We start with a 72-residue minibinder, modeled with its first two helices lying across the strands and neighboring loops of its target, a DUF3617 family protein from Rhodobacterales. Every structure and every change in binding we discuss is a computer prediction, and none is a measurement.

The target sequence is: MHRLTCLTAMICLPALAQAAPWHGIWSAEPDWCVNAERIGSVTPAPILLSASEMLGYENSCDITAVDEVDGLSAWQIDITCQSEGDLYEERRLIMVDGDRMWMWFGADEPLLFTRCPA

The starting binder is: QKLKKLSKKERKKAIKKQLSSFIKIAKEHLSKPNLDTLENLVKAFLKLFDDDPWGEKILENFFKFIKKEFKK

The predicted pose of the binder on its target:
Amino acid sequence: MHRLTCLTAMICLPALAQAAPWHGIWSAEPDWCVNAERIGSVTPAPILLSASEMLGYENSCDITAVDEVDGLSAWQIDITCQSEGDLYEERRLIMVDGDRMWMWFGADEPLLFTRCPA
Amino acid sequence: QKLKKLSKKERKKAIKKQLSSFIKIAKEHLSKPNLDTLENLVKAFLKLFDDDPWGEKILENFFKFIKKEFKK
């Protein structure tokens, strides 16, 4: 008498691609954010950081490794950049606090960036 | 590029300068870093200067320096 109808709800949850805090369009000067849609074509301009790329004016780098610093909002990234047909490898240490990012290249003072508005 | 031209002594001096700046920023802007977190940070930061593993004595000296800077 009782039919047990098993409703199989196929919940297709979309995979949530969470952008890391260090992803985005970052500018050394806030006024340069007007060029956010022309990164690579004009200067001065912000830079783009994504999961796989670091882009700037006539500078394109592949991000080849990302190591999170445990317990901090900080990442070490390895990049392979191309300039004038030559490949070169570099490393950056990035620390993010909201809309500000510090980037260390080595012995020089860090660069401070501000996130460009969406 | 600039760092690769420095002597070992000059690199250590530059590292200490940058670690001091980095700890100041971390104390002001990151949520409540603790000492273990700062040790992880030192390890990551040292990789900026050399891919070769640092000797245990050198790492201990940097950790002592970081502990002192963190308490400031």

From helix 1, F22 and I25 rest on target M95 and W104, while Q18 and H29 make hydrogen bonds on either side. From helix 2, L41, F45, L48 and F49 cover a largely hydrophobic stretch running from target V69 and L72, past L93, to A107. Each candidate is compared with the baseline, the best design so far, and substitutions always refer to the binder.

When F45N+F49S is modeled, the complex is destabilized. In helix 2, F45 lies against target L93 and W104, and F49 against target G106 and A107. Neither polar replacement keeps a steady contact, and the binder shifts. Its S21 finds a hydrogen bond to target W104, but Q18 loses its bonds to the target backbone. Small polar groups probably cannot replace the surface that two rings bury.

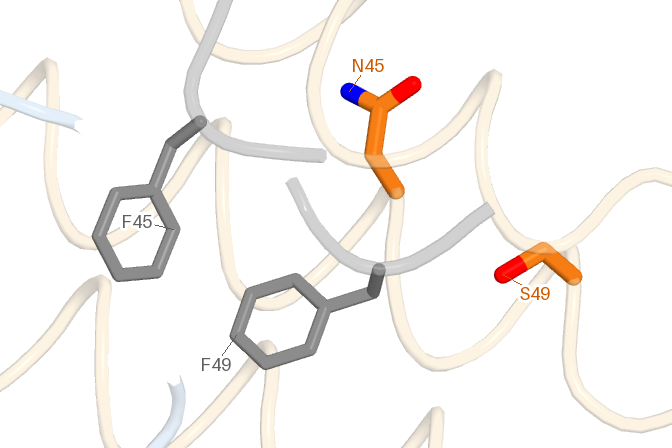
F45N+F49S, with the old binder laid onto the new pose, old side chains gray and new ones orange; target residues, blue in these close-ups, are too distant to appear here. Each close-up shows one of several predicted models, with close polar atoms joined by dashes; the text goes by what most predictions agree on, which may be fewer bonds.

The predicted verdict on L48Y+F49A is sharply reduced binding. L48, in helix 2, nestles among target R91, R92, L93 and W104. Tyrosine may be too bulky there, while alanine removes the ring covering target G106 and A107. The model cannot place this candidate reliably, so we have no new contacts to inspect.

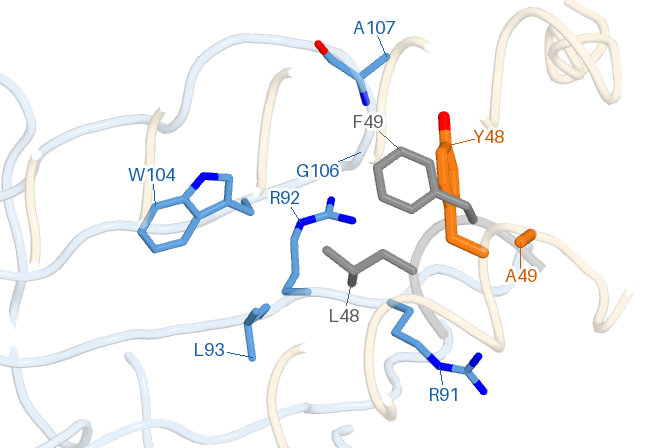
L48Y+F49A laid onto the earlier pose, beside target R91, L93, W104, G106 and A107.

T37V+F45L is expected to weaken binding greatly. T37, in helix 2, meets target G71 and L72, and valine keeps its shape but drops its hydroxyl. Leucine at 45 offers target L93 and W104 less surface than phenylalanine. Both changes look mild, yet no dependable pose emerges, and either could be responsible.

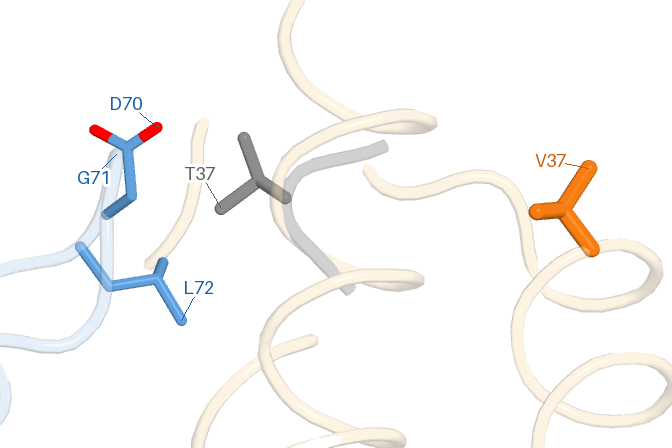
T37V laid onto the earlier pose, near target D70, G71 and L72.

From what the model says, Q18A+A44G likely diminishes binding by a wide margin, leaving the pose uncertain. Alanine cannot make the hydrogen bonds from Q18 to the backbone of target A107 and D108. A44 only grazes target V69, Q76 and L93, but glycine there could loosen helix 2.

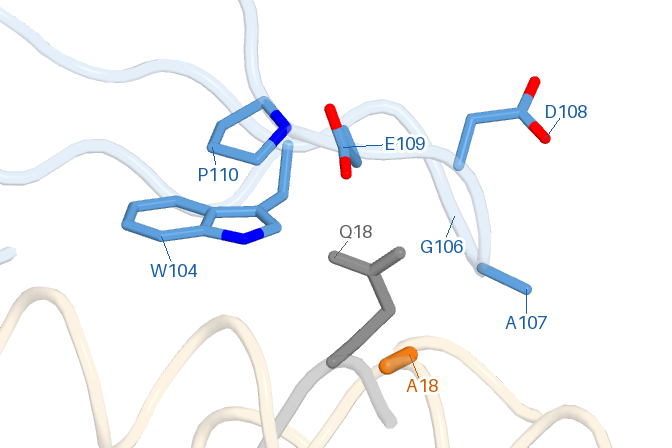
Q18A beside target W104 and the loop from G106 to P110.

The binder bearing Q18M+H29L is predicted to engage the target far less tightly than the baseline does. In helix 1, H29 hydrogen-bonds to target D97 and R100 and leans on target W102. Both replacements are nonpolar, which plausibly removes anchors at two separate points along the helix. No trustworthy placement remains.

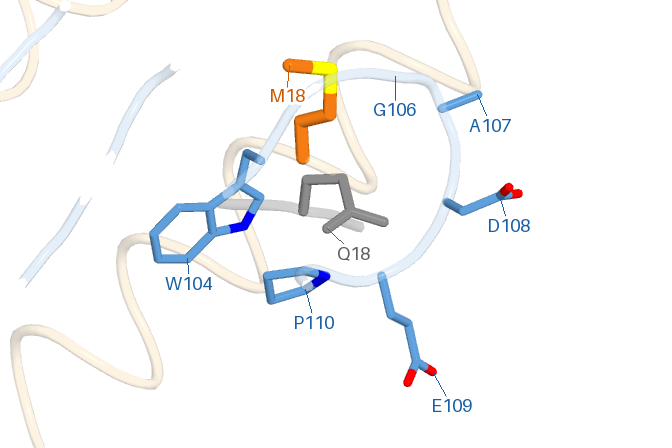
Q18M with target W104, A107, D108 and their loop neighbors.

For Q18L+N40V, the computed call is strongly unfavorable, again without a settled pose. Leucine has no donor for the target backbone that Q18 reaches. N40 merely brushes target V69 and D70, though valine is a poor helix former. Three nonpolar residues at 18 have now fared badly, suggesting a need for hydrogen bonding, but each comes with another substitution.

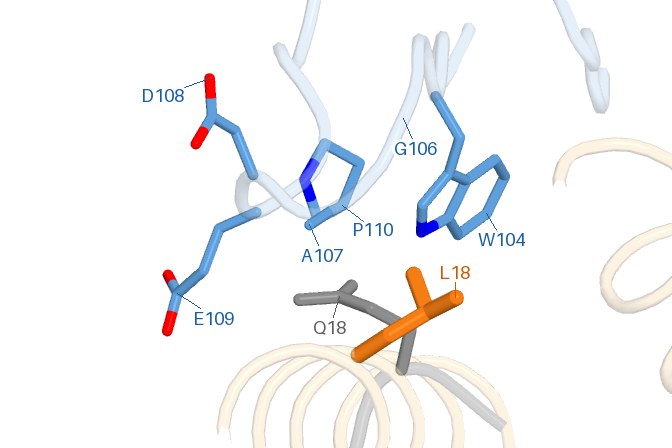
Q18L facing the target loop around A107 and D108.

When N40I+A44G+L48F is modeled, the complex is heavily destabilized and its arrangement is unclear. Two lightly contacting positions in helix 2 take residues less suited to a helix, and a rigid ring replaces the leucine beside target L93 and W104. Crowding or a weakened helix could each explain it.

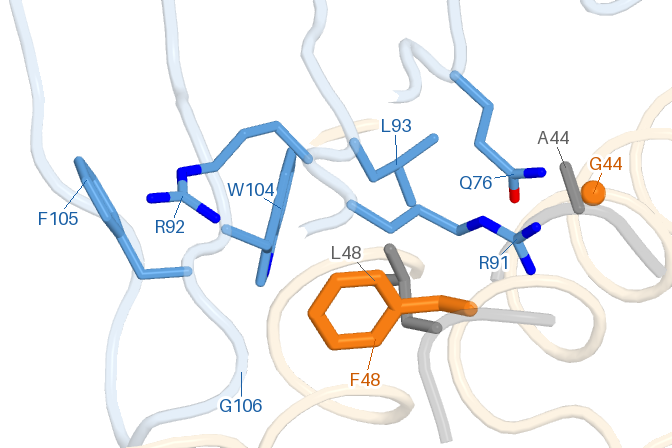
L48F+A44G near target Q76, R91, L93 and W104.

The model's verdict on L30E+F49A is much reduced binding, with no convincing pose. L30, in the loop after helix 1, sits against target L72, S73 and M95. Glutamate would bring a charge onto that mostly oily patch, while alanine again strips away the ring at 49.

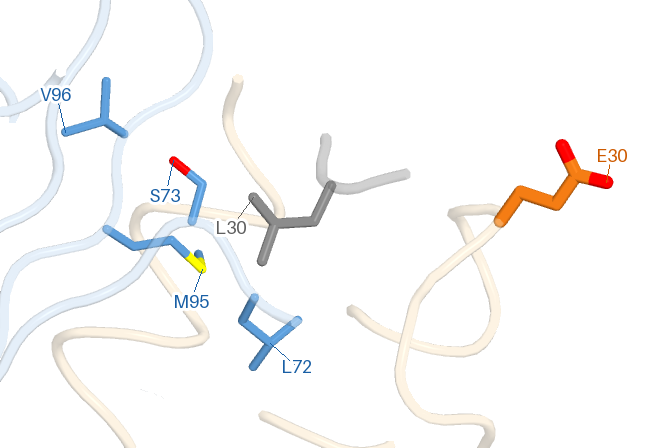
L30E laid onto the earlier pose, next to target L72, S73, M95 and V96.

S21D+L41E+F45L is expected to weaken binding severely, and the model finds no firm placement. S21, in helix 1, just skims target E109, so aspartate might be repelled. L41 lies on target V69 and L72, which offer glutamate no compensating charge. The ring at 45 is lost too, so we cannot separate the causes.

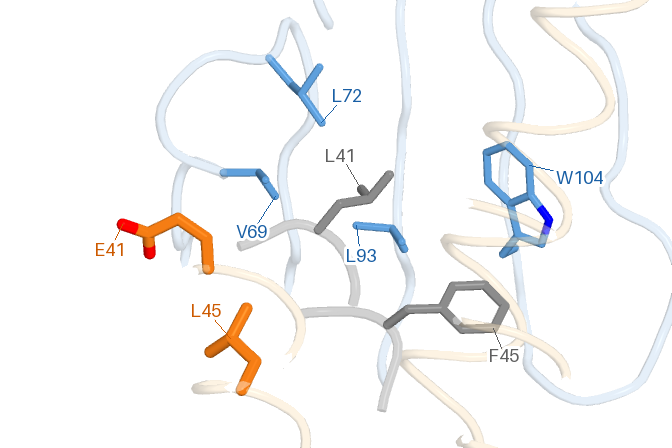
L41E+F45L laid onto the earlier pose, with target V69, L72, L93 and W104.

By the model's account, K17H+F22Y+L41G likely diminishes binding. K17, in helix 1, hardly reaches target E109. Tyrosine adds a hydroxyl where F22 meets target M95 and W104, and glycine removes the side chain covering target V69 and L72. Lost hydrophobic packing is a reasonable guess, but the pose is too uncertain to check.

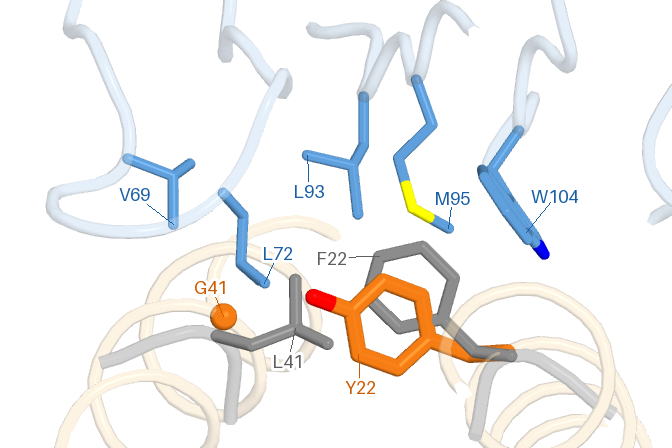
F22Y+L41G near target V69, L72, L93, M95 and W104.

The binder bearing K5D+Q18R+D50E is predicted to engage the target more tightly than the baseline does. Where glutamine bonds to the backbone of target A107 and D108, arginine lies along both residues, bonds to the backbone of target G106 and forms a salt bridge with target D108. It is still a donor, now with a charge that suits this acidic loop.

Loop residue 50 has no steady contact as aspartate, but the longer glutamate pairs with target R91. Position 5 stays out of contact. Meanwhile, I25 picks up target P110, both F22 and I25 lose target M95, and A14 leaves target A107. The new salt bridges are plausible contributors, though neither is tested alone. All three substitutions enter the baseline.

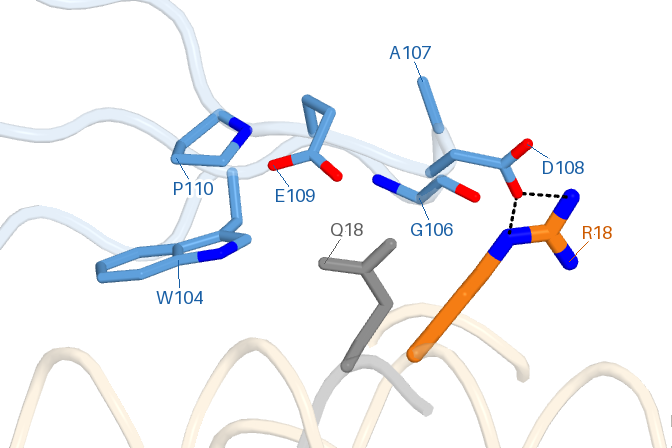
Q18R beside target G106, A107, D108 and E109.

For S21V+L48Y, the predicted call is strongly unfavorable, and the pose is unresolved. Valine replaces a serine at the fringe of target D108 and E109, and tyrosine again replaces the leucine among target R91, R92, L93 and W104. Every aromatic tried at 48 accompanies a large drop, hinting at limited room.

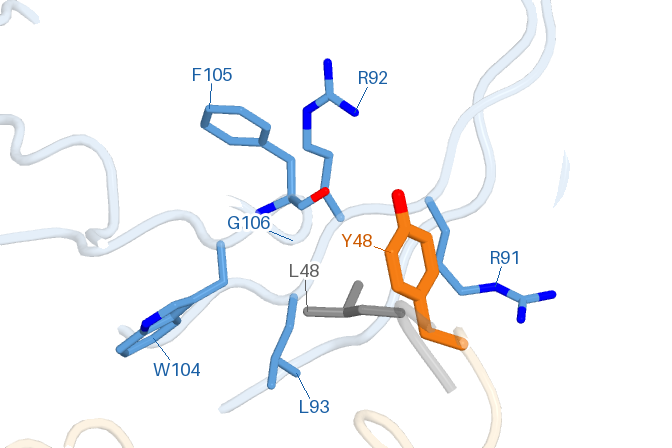
L48Y laid onto the earlier pose, among target R91, R92, L93 and W104.

When E39K+K57E is modeled, the complex is stabilized. Neither position 39 in helix 2 nor position 57 in helix 3 touches the target steadily, before or after, so the contacts do not explain the gain. Rearranging the binder's surface charges might help its own fold. We carry both forward.

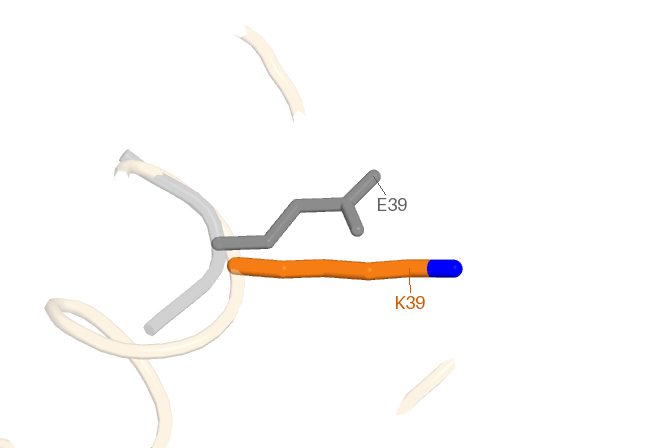
E39K, with no target residue near enough to draw.

The predicted verdict on T37N+L41Y is reduced binding. Position 37 moves from target L72 to target G71. Tyrosine at 41 keeps target L72 and adds a hydrogen bond to the backbone of target G71, but gives up target V69. That bond apparently does not repay the lost nonpolar packing.

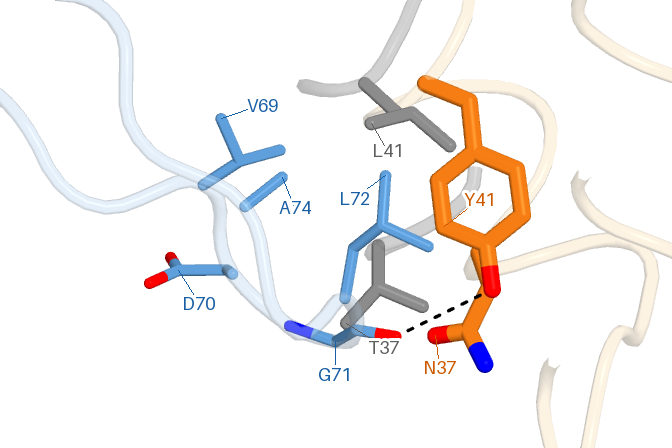
L41Y+T37N along target V69, D70, G71 and L72.

I25Q+T37W is expected to weaken binding drastically, with no reliable pose. I25 sits against target W102, W104 and P110, an unpromising place for a polar amide. Tryptophan at 37 may also be too large for threonine's spot beside target L72.

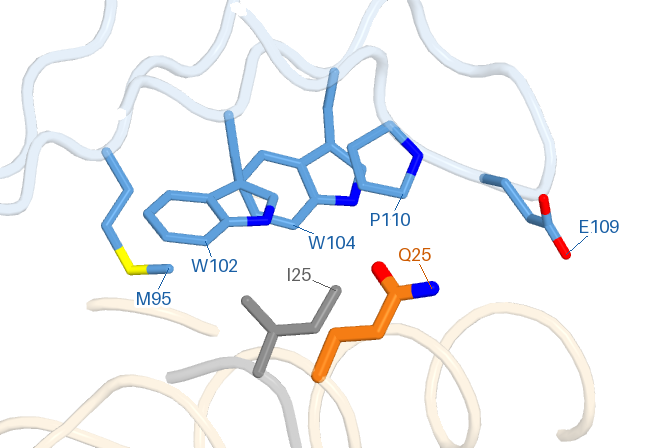
I25Q with target M95, W102, W104 and P110.

From what the model says, F22L+K47R likely enhances binding. F22 touches target L93 and W104 in the current baseline, and leucine keeps only the tryptophan. In helix 2, arginine at 47 retains lysine's contact with target Q76 and its backbone hydrogen bond to target R91, though it no longer packs against that residue.

The gains appear elsewhere: L41 reaches target L93 and M95, and N40 bonds to the backbone of target D70. Against that, H29 loses its bond to target D97, and L30 leaves target S73. Perhaps the smaller residue at 22 lets helix 2 settle differently, but the credit belongs to the pair, which joins the baseline.

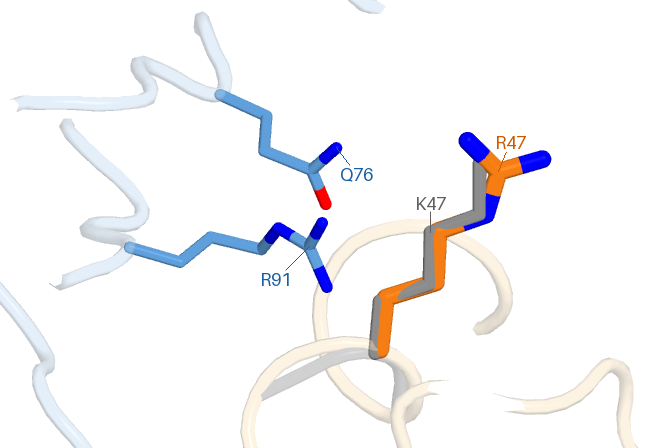
K47R next to target Q76 and R91.

The binder bearing A14K+L22A is predicted to engage the target less tightly than the baseline does. Position 14, in helix 1, has no steady contact with either side chain. Alanine at 22 still touches target W104, but offers less surface. R18 trades its salt bridge from target D108 to target E109, and H29 gains a bond to target R100, evidently without making up the difference.

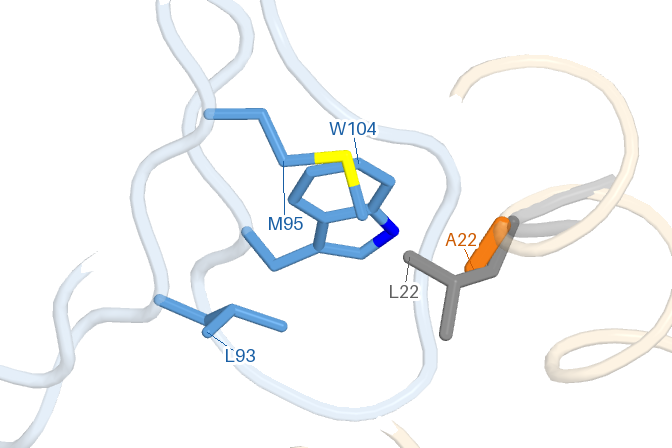
L22A near target L93, M95 and W104.

For L22A+K72Q, the computed call is unfavorable. Binder position 72, at the chain's end, stays out of contact, and alanine at 22 again touches target W104. However, L41 loses target L93 and L48 loses target W104. Two drops sharing L22A, each with a partner that makes no steady contact, suggest that alanine is too small to support this cluster.

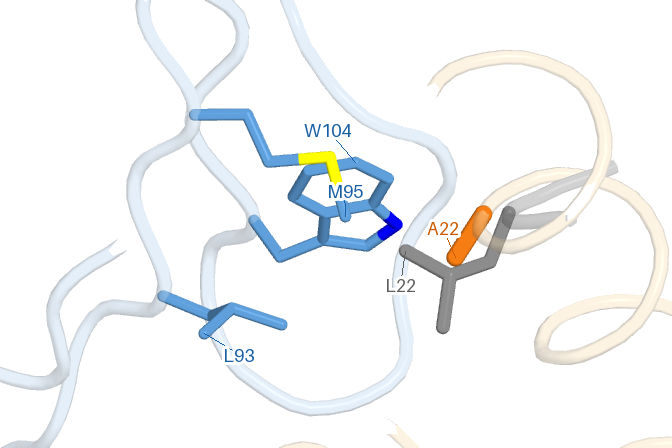
L22A in the K72Q candidate, with target L93, M95 and W104.

The best design overall therefore carries K5D+Q18R+F22L+E39K+K47R+D50E+K57E. It is predicted to bind far better than the start, with a confidently modeled interface.

Its sequence is: QKLKDLSKKERKKAIKKRLSSLIKIAKEHLSKPNLDTLKNLVKAFLRLFEDDPWGEEILENFFKFIKKEFKK

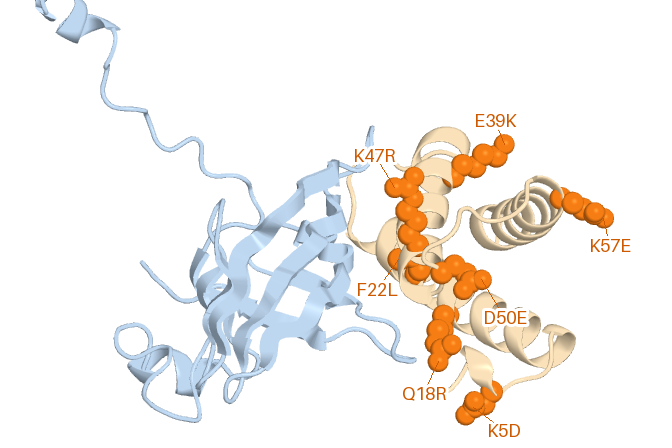
The final complex, with the target pale blue, the binder pale orange and side chains that differ from the start as orange spheres.

So what does this target want? The predictions favor hydrophobic cover over its L93, M95, W102 and W104, supplied by binder L22, I25, L41, F45 and L48. Leucine seems a good size at 22, 41 and 48, while phenylalanine stays at 45 and at 49, over target G106. Binder L30 and the compact T37 extend that cover to target L72.

Around the rim, the predictions favor a long, positive donor at binder position 18 for the loop holding target D108. The best design also keeps H29 against target D97 and W102, N40 bonded to the backbone of target D70, and R47 beside target Q76 and R91. The salt bridge from E50 is not among its final contacts, so that one is less certain.

The predictions disfavor charged or polar groups on the hydrophobic patch, aromatics at 48, alanine at 22, nonpolar residues at 18, and glycine within helix 2. Because the substitutions come in groups, these preferences are inferences, firmest where several candidates agree.